The starting design is an antibody Fv modelled against a putative metal-binding protein from Prevotellaceae. Its VH loops sit along a target helix and the loop preceding it, while VL CDR-L1 reaches between helices and loops alongside. All structures and binding effects here are model predictions, so experiments could tell a different story.

Target: MEYHAHEVLGMMLGQTFTDASLISAMHNTFGNDAKYYSCSQNDMTAEQLIAFLKSKGKFVEVDGGYTVNTAPGGSCGH

Starting design: VH: EVKLQQSGAELVKPGASVKLSCTASGFTSTYTLLHWVKQRPGQGLEWIGRIQPSSGSTKYDPKFQGKATITVDMYSNIAYLRLTSLTSEDTAVYYCGRSSIVSPNLLWGAGTTVTVSS VL: DIELTQSPSSVPVTLGESVSISCRSSTSLYDYIDDDDLYWFLQRPGQSPQLLIYYASNRASGVSDRFSGSGSGTDFTLRISRVEAGDFGVYYCLQNFNMLPTFGSGTKLEIK

The two are predicted to dock like this:
């Protein structure tokens, strides 16, 4: 099953994560074998999606880890 | 710095197949994407496809489905482009390129010229 | 498939002048997560392409600040200030918004 990155951002709202706790939360919410995509990338593991979202500046650093302030939905043109 | 080395020029007959190679250290990165791009003489650039070495996942432009096959050997750090059923339309320079899930930089090889001639 | 239309197809330029080139996409390239997934390359005669701009407006490492990218959505522009001899060649835009990259047709920058 493949999940859009904005679903992960939505799950993160209101919580603080480290890489380890975010991977665990993603596995618990979407499944251990889940793959992730955005409009530009597909077939990502949880670790790859986290690195991608960091590279896009989507996380806000806070005490104890990081969080997200917003999780807008998107529609890719397919 | 990653440097991409491409195999030498190919002169081949119509109907044959050819396998081009592209070598670089660091192809084994979890985030690496490897691309192949075609440029016919005097014409623009055409994206052929790419492979994600960490998963083996490939994606091709529909124009190249059945024409091109992209593979990677993770032990030797060699990416390959196989072209089959060659025609004069396949005469071109073929570039390999490396990009990353986490970085937009695309590094290009110098290209390999394929000439299909009877 | 997403089509990129570049204009003009060629432009003669005198050294020291500034020039703008256009890339228009058949559909919006913007998403909150991916931003504008549009790139600019220069291919000098006899060479492989070189990345200039990524995500519409960010200069690649080592690229002169004489190059700037702008635009969002469907309309994108590459501006080259104070054109130098090394700037002549063919400029291509590329999109990767739909996981099926396509190049524009190219704009040739040539000596007037």
């Amino acid at each position: 099953m493949e999940y859009h990155a904005h679903e992960v951002l939505g799950m993160m709202l209101g919580q603080t994560f480290t890489d380890a706790s975010l991977i665990s939360a993603m596995h618990n919410t979407f499944g251990n074998d889940a793959k992730y995509y955005s409009c530009s990338q597909n077939d990502m593991t949880a670790e790859q999606l986290i690195a991608f979202l960091k590279s896009k500046g989507k996380f806000v650093e806070v005490d104890g880890g990081y969080t997200v302030n917003t999780a807008p939905g998107g529609s890719c043109g397919h | 710095e990653v440097k991409l080395q491409q195999s030498g020029a190919e002169l081949v007959k119509p109907g044959a197949s050819v396998k081009l190679s592209c070598t670089a250290s660091g192809f084994t990165s979890t985030y690496t994407l490897l691309h192949w791009v075609k440029q016919r003489p005097g014409q623009g650039l055409e994206w052929i496809g790419r492979i994600q070495p960490s998963s083996g996942s490939t994606k091709y432009d529909p124009k190249f489905q059945g024409k091109a096959t992209i593979t990677v050997d993770m032990y030797s750090n060699i990416a390959y482009l196989r072209l089959t059923s060659l025609t004069s339309e396949d005469t071109a320079v073929y570039y390999c390129g490396r990009s990353s899930i986490v970085s937009p930089n695309l590094l290009w090889g110098a290209g390999t010229t394929v000439t299909v001639s009877s | 498939d997403i089509e990129l239309t570049q204009s003009p197809s060629s432009v003669p330029v005198t050294l020291g002048e500034s020039v703008s080139i256009s890339c228009r996409s058949s559909t919006s390239l913007y998403d909150y997560i991916d931003d504008d997934d549009l790139y600019w390359f220069l291919q000098r005669p006899g060479q492989s392409p070189q990345l200039l701009i990524y995500y519409a407006s960010n200069r690649a490492s080592g690229v002169s600040d004489r190059f700037s990218g702008s635009g969002s959505g469907t309309d994108f522009t590459l501006r080259i200030s104070r054109v130098e001899a090394g700037d002549f060649g063919v400029y291509y835009c590329l999109q990767n918004f739909n996981m099926l990259p396509t190049f524009g047709s190219g704009t040739k920058l040539e000596i007037k």

Numbering runs sequentially along each chain, not by an antibody scheme. Binder residues are labelled VH or VL, and unlabelled ones belong to the target.

The first candidate, with leucine in place of VH Ile101 and phenylalanine in place of VL Tyr32, should bind far less avidly than the start. In CDR-H3, leucine keeps Gln48 but trades the hydrophobic Met44 and Phe52 for polar Gln41. In CDR-L1, phenylalanine retains Lys58 and Pro72 but loses Thr70. Even these conservative edits seem to spoil the fit.

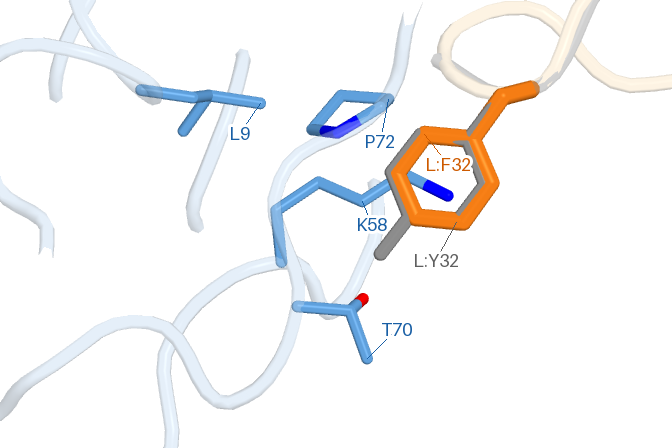
Phenylalanine in place of VL Tyr32 near Lys58, Thr70 and Pro72, with the old side chain gray, the new one orange and target residues blue. In every panel, a dashed line is a polar contact in that particular model; the description keeps to bonds found in a majority of the models.

Combining arginine in place of VH Gln52, isoleucine in place of VL Asp31 and threonine in place of VL Tyr32 is likely a major setback. The original residues hydrogen-bond to the Asp43 backbone, touch Cys39 and cover Pro72, respectively. No reliable pose emerges to show which edit matters.

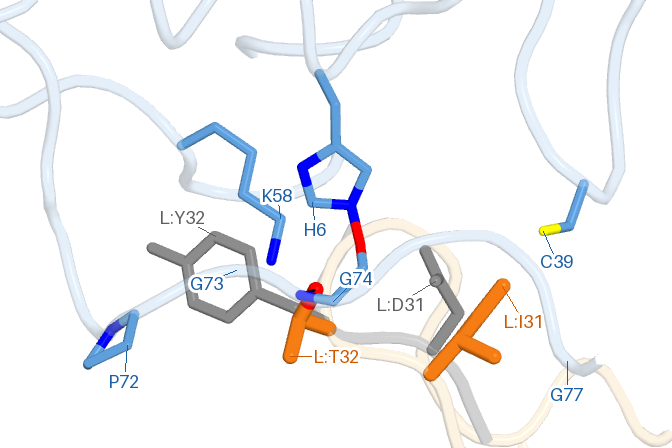
Threonine in place of VL Tyr32 and isoleucine in place of VL Asp31, with Cys39, Lys58 and Pro72.

Tyrosine in place of VH Ser54, phenylalanine in place of VH Val102 and glutamine in place of VL Tyr32 appear to impair binding severely. The Fv docks differently: tyrosine meets Gln15 instead of bonding to Gln48, phenylalanine loses Ala51, and glutamine moves to Lys56. The new rings may be too bulky for the original arrangement.

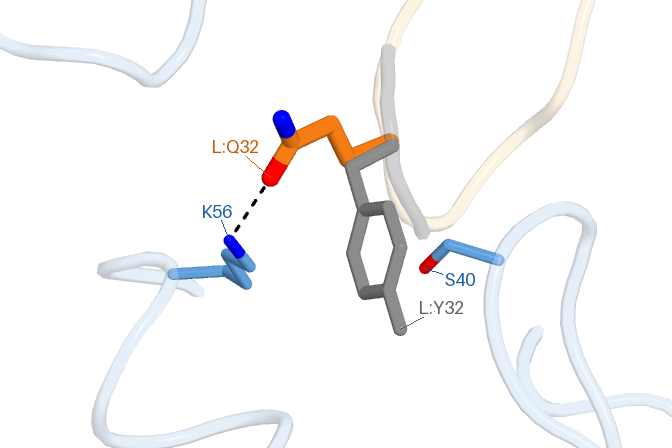
Glutamine in place of VL Tyr32 with Ser40 and Lys56, the old binder overlaid on the new pose.

Binding is next evaluated for glutamine in place of VL Tyr32 with threonine in place of VL Asn98, which is predicted to hurt. Threonine gains contact with His78, which asparagine only grazed. Glutamine keeps the backbone hydrogen bond to Lys58 and still touches Pro72, but no longer lies against Lys58 and Thr70, suggesting that the ring's broad surface matters.

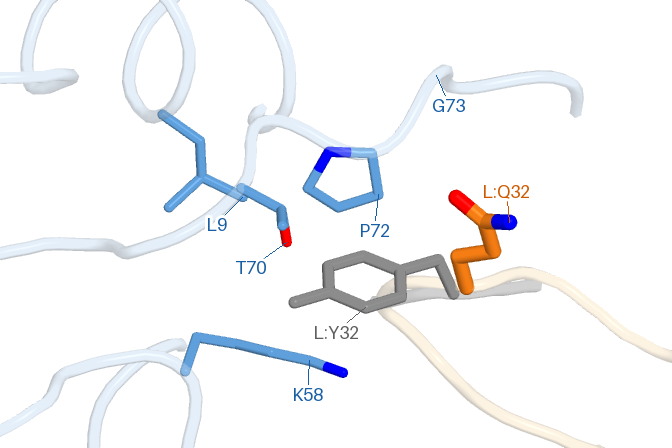
Glutamine in place of VL Tyr32, with Lys58, Thr70 and Pro72.

The binder now takes threonine in place of VH Ser54, valine in place of VH Ile101 and tryptophan in place of VL Tyr32. Predicted binding drops sharply, with no trustworthy pose. Valine may underfill the space by Met44 and Phe52, or the larger residues may crowd their sites.

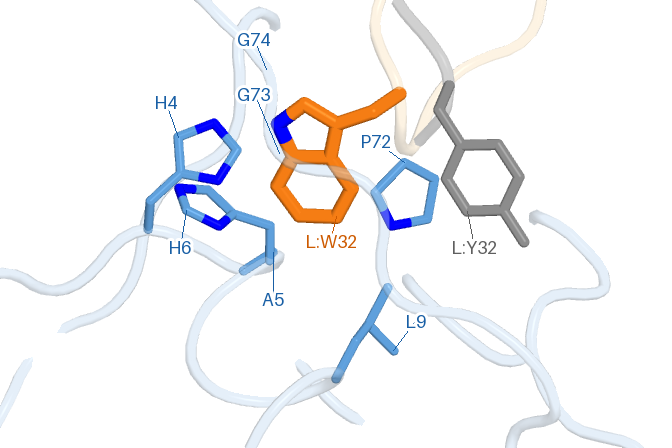
Tryptophan in place of VL Tyr32 near His6, Leu9 and Pro72, overlaid on the earlier pose.

A mutant with histidine in place of VH Gln52 and asparagine in place of VL Asp31 should bind much less avidly than the start. Again the model cannot place it confidently. Histidine might miss glutamine's bond to the Asp43 backbone, and asparagine removes a charge beside Cys39, but the cause is unresolved.

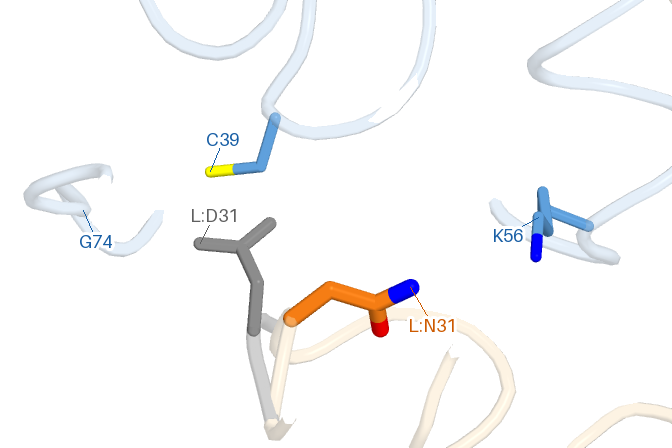
Asparagine in place of VL Asp31 near Cys39, Lys56 and Gly74, overlaid on the earlier pose.

Proline in place of VL Asp35 with phenylalanine in place of VL Met99 is likely a setback. Phenylalanine keeps methionine's contacts along Ser40 to Asn42, adding Tyr37 and a backbone bond to Cys39, so those contacts don't explain it. Proline removes an acid near Lys56 and Lys58 and may strain CDR-L1, where VL Asp34 exchanges its backbone bond to Lys56 for a salt bridge.

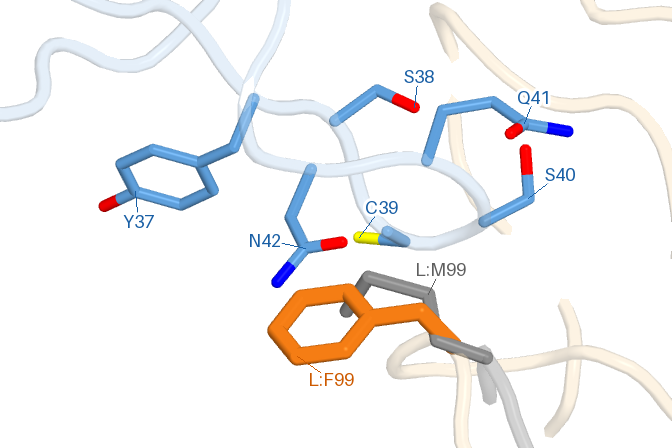
Phenylalanine in place of VL Met99, with the target stretch from Tyr37 to Asn42.

Aspartate in place of VH Thr32, tyrosine in place of VH Leu33 and arginine in place of VL Asn96 appear to improve binding, and all carry forward. Where leucine only brushed Gln41, tyrosine hydrogen-bonds to the Asn42 backbone. Salt bridges also form from VH Arg50 to Asp43 and from VL Asp35 to Lys56. These gains plausibly outweigh the lost asparagine bond to the Ser40 backbone. VH position 32 makes no steady contact before or after.

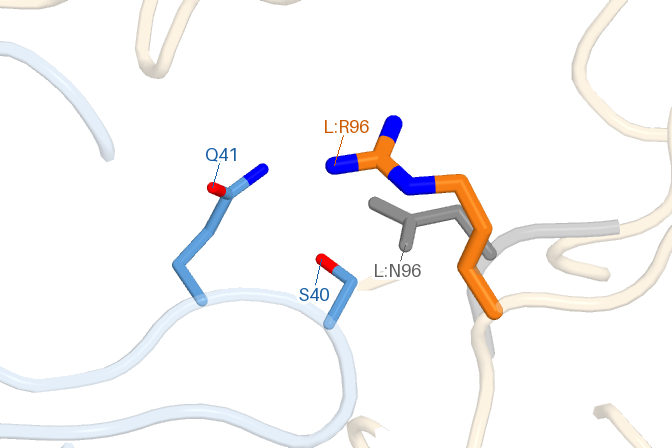
Arginine in place of VL Asn96, with Ser40 and Gln41.

Binding is then evaluated for aspartate in place of VH Thr28 with leucine in place of VL Asp37, which is predicted to help, so both stay. VH position 28 remains off the interface. Leucine settles against Cys39 and Ser40, whereas aspartate scarcely reached Ser40. A nonpolar side chain probably suits this spot, since burying a charge is costly, though the edits aren't tested separately.

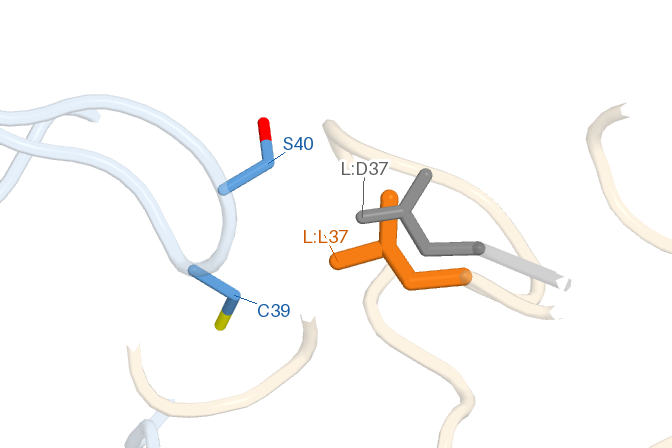
Leucine in place of VL Asp37, with Cys39 and Ser40.

The next candidate brings methionine in place of VH Arg50, asparagine in place of VH Ser57 and histidine in place of VL Phe97. Predicted binding falls below that of the best design so far. Asparagine still bonds to Asp43, and histidine keeps Cys39 and Cys76 while adding a bond to the Gly77 backbone. Methionine is the main suspect, as it supplies neither arginine's hydrogen bond to Asn42 nor its salt bridge with Asp43.

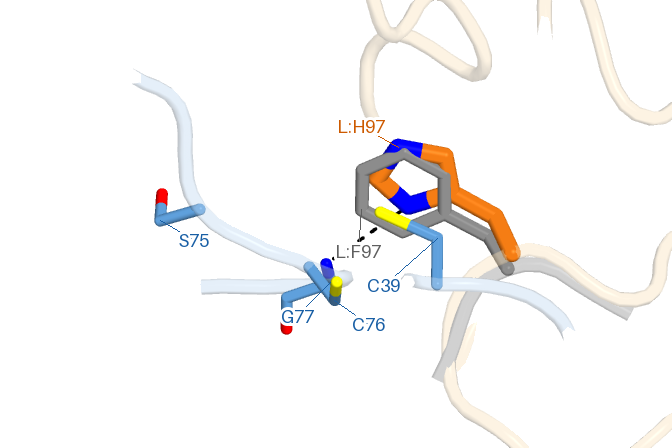
Histidine in place of VL Phe97, with Cys39, Cys76 and Gly77.

With arginine in place of VH Tyr31, asparagine in place of VL Tyr32 and phenylalanine in place of VL Asp34, the mutant should bind far less avidly. No dependable pose is found. Both tyrosine packing surfaces are gone, and phenylalanine cannot reproduce aspartate's hydrogen bonds to Ser38, Cys39 and Ser40.

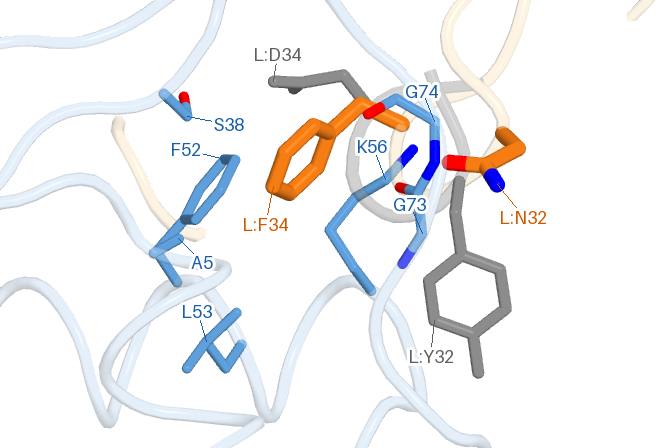
Phenylalanine in place of VL Asp34 and asparagine in place of VL Tyr32, with Ser38, Phe52 and Lys56.

Glutamate in place of VL Asp34, histidine in place of VL Tyr55 and isoleucine in place of VL Met99 are likely an improvement, and all are kept. Glutamate preserves the bonds to Ser38, Cys39 and Ser40, and its longer chain also meets Phe52. Isoleucine leaves the Ser40 to Asn42 stretch for His78, and the VL Tyr30 backbone gains a bond to Ser75. Together these seem to offset the hydrogen bonds to Lys56 lost at VL positions 34 and 55.

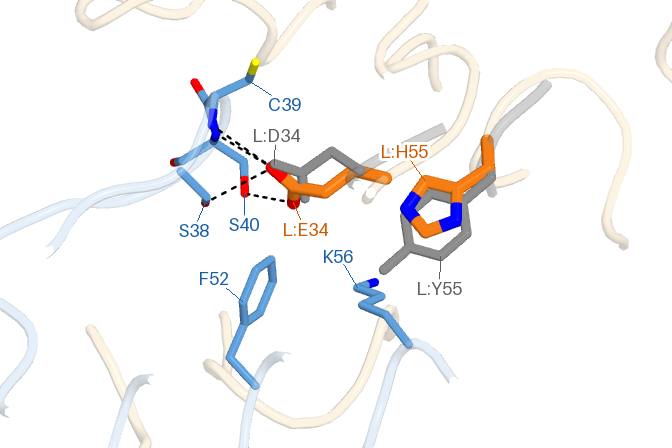
Glutamate in place of VL Asp34 and histidine in place of VL Tyr55, with Ser38, Ser40, Phe52 and Lys56.

Leucine in place of VH Ser57, histidine in place of VL Leu37 and lysine in place of VL Arg96 appear to impair binding badly. Leucine touches Asp43 but cannot hydrogen-bond to it. Histidine keeps Cys39 but loses Ser40, and lysine lacks the bond to the Ser40 backbone that arginine makes in the best design so far. VL Glu34 also releases Ser38, so a frayed polar network may be responsible.

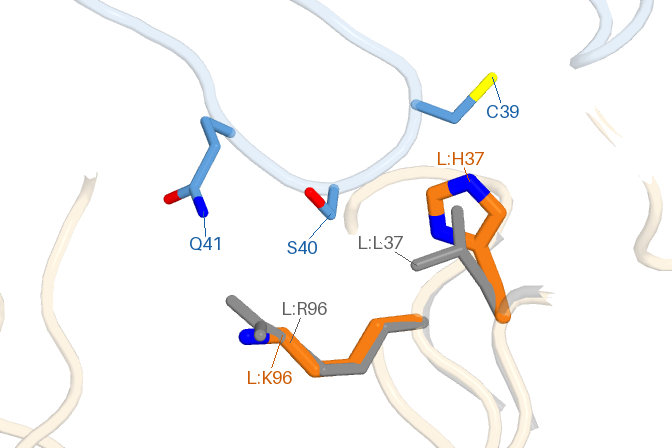
Histidine in place of VL Leu37 and lysine in place of VL Arg96, with Cys39, Ser40 and Gln41.

Binding is evaluated for arginine in place of VL Tyr30, phenylalanine in place of VL Leu37 and leucine in place of VL Phe97, which are predicted to hurt greatly. The backbone bond from VL position 30 to Ser75 disappears. Both new hydrophobic residues touch only Cys39, giving up Ser40 at position 37 and Ser75 and Cys76 at position 97. Shape seems to count as much as hydrophobicity.

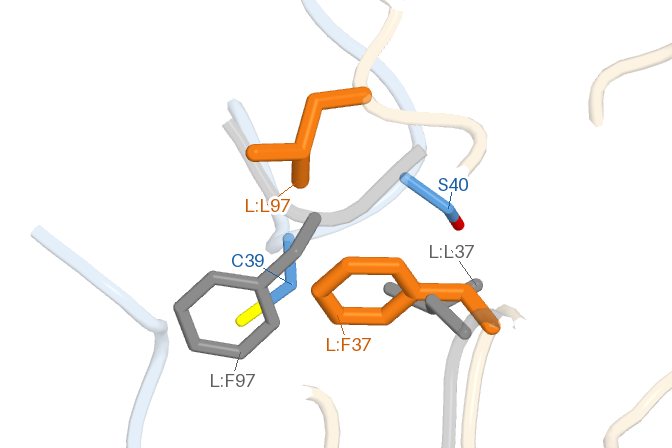
Leucine in place of VL Phe97 and phenylalanine in place of VL Leu37 with Cys39 and Ser40, the old binder overlaid on the new pose.

The binder is changed by tryptophan in place of VH Ile101, tyrosine in place of VL Asp31 and glutamine in place of VL Tyr32. A large predicted loss follows, without a convincing pose. Tryptophan may not fit isoleucine's niche among Met44, Gln48 and Phe52, and the VL edits put contacts with Ser75 and Thr70 at risk.

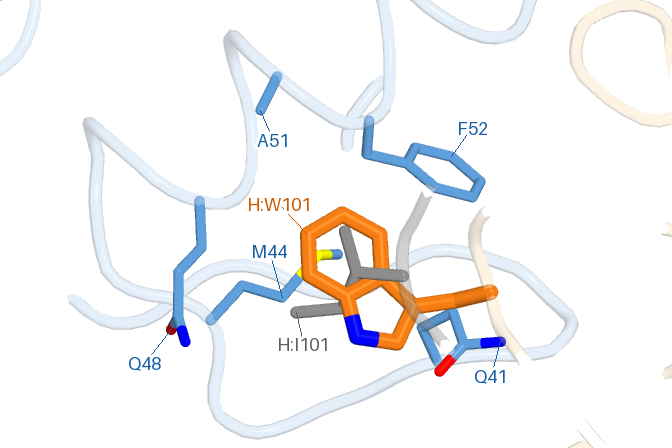
Tryptophan in place of VH Ile101, with Met44, Gln48 and Phe52.

A mutant with tryptophan in place of VH Tyr31, arginine in place of VL Tyr32 and glutamate in place of VL Ile33 should bind much less avidly than the best design so far. Tryptophan keeps Gln48 and Ala51, while arginine trades the ring's packing for contacts with Ala71 and Gly73. Glutamate bonds to His6 but loses isoleucine's hold on Ala5, Phe52, Leu53 and Lys56. A charge is probably unwelcome in this largely hydrophobic pocket.

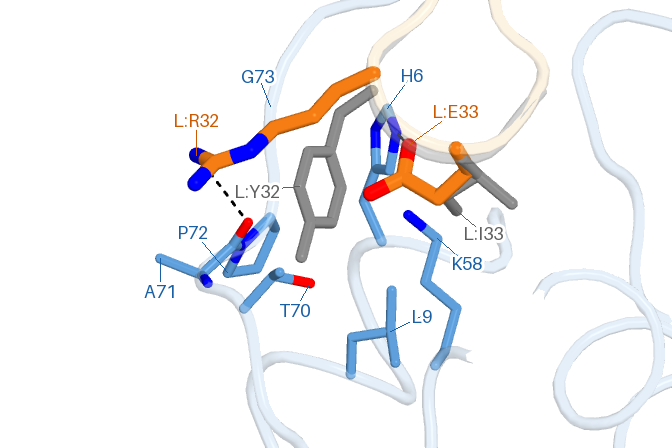
Glutamate in place of VL Ile33 and arginine in place of VL Tyr32, with His6, Leu9, Lys58 and Ala71.

Serine in place of VL Asp31, serine in place of VL Tyr32 and leucine in place of VL Phe97 are likely a large setback. Positions 31 and 97 both keep Cys39 but lose Ser75. Serine at 32 bonds to the Gly73 backbone, which apparently cannot make up for the ring's packing against Lys58, Thr70 and Pro72.

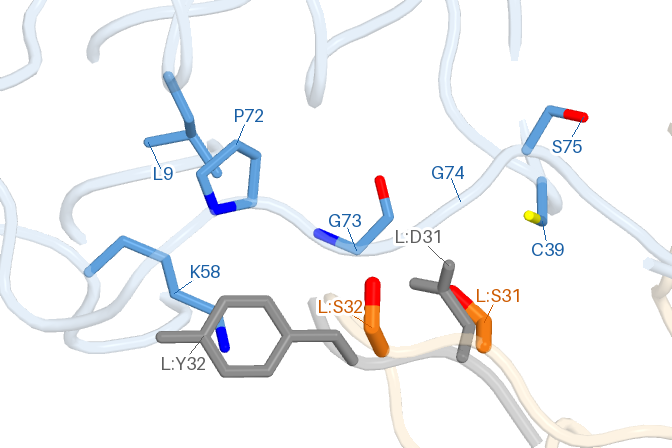
Serines in place of VL Tyr32 and VL Asp31, with Cys39, Lys58, Pro72 and Gly73.

The best design overall carries VH Asp28, Asp32 and Tyr33 with VL Glu34, Leu37, His55, Arg96 and Ile99. It is predicted to bind far better than the start, with a confidently modelled interface.

Final design: VH: EVKLQQSGAELVKPGASVKLSCTASGFDSTYDYLHWVKQRPGQGLEWIGRIQPSSGSTKYDPKFQGKATITVDMYSNIAYLRLTSLTSEDTAVYYCGRSSIVSPNLLWGAGTTVTVSS VL: DIELTQSPSSVPVTLGESVSISCRSSTSLYDYIEDDLLYWFLQRPGQSPQLLIYHASNRASGVSDRFSGSGSGTDFTLRISRVEAGDFGVYYCLQRFNILPTFGSGTKLEIK

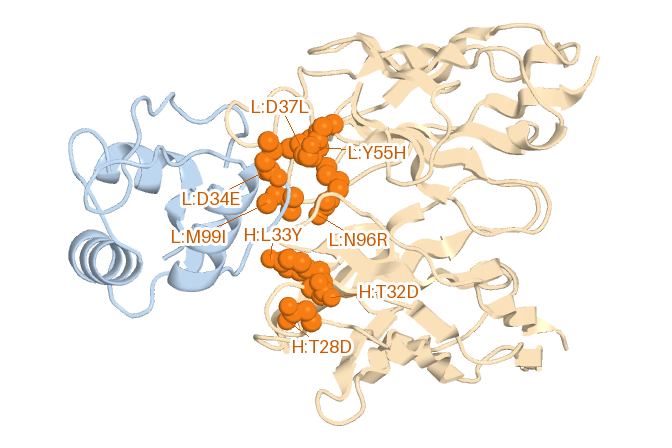
The final complex, with the target pale blue, the binder pale orange and side chains that differ from the start as orange spheres.

Since the edits always come in groups, preferences at single positions are inferences. The predictions favor isoleucine at VL 33 in the pocket around Leu9, Phe52 and Leu53, isoleucine at VH 101 against Met44 and Phe52, and tyrosine at VL 32 over Lys58, Thr70 and Pro72. Around Ser38 to Ser40 they favor an acid at VL 34, leucine at VL 37 and arginine at VL 96, with VL Asp31 and VL Phe97 bridging Cys39 and Ser75. Asn42, Asp43 and Gln48 suit hydrogen-bonding partners: VH Tyr33, Arg50, Gln52, Ser54 and Ser57. They disfavor replacing VL Tyr32, reshaping VH Ile101, putting charge in the hydrophobic pocket, and swapping those polar partners for nonpolar or bulky side chains.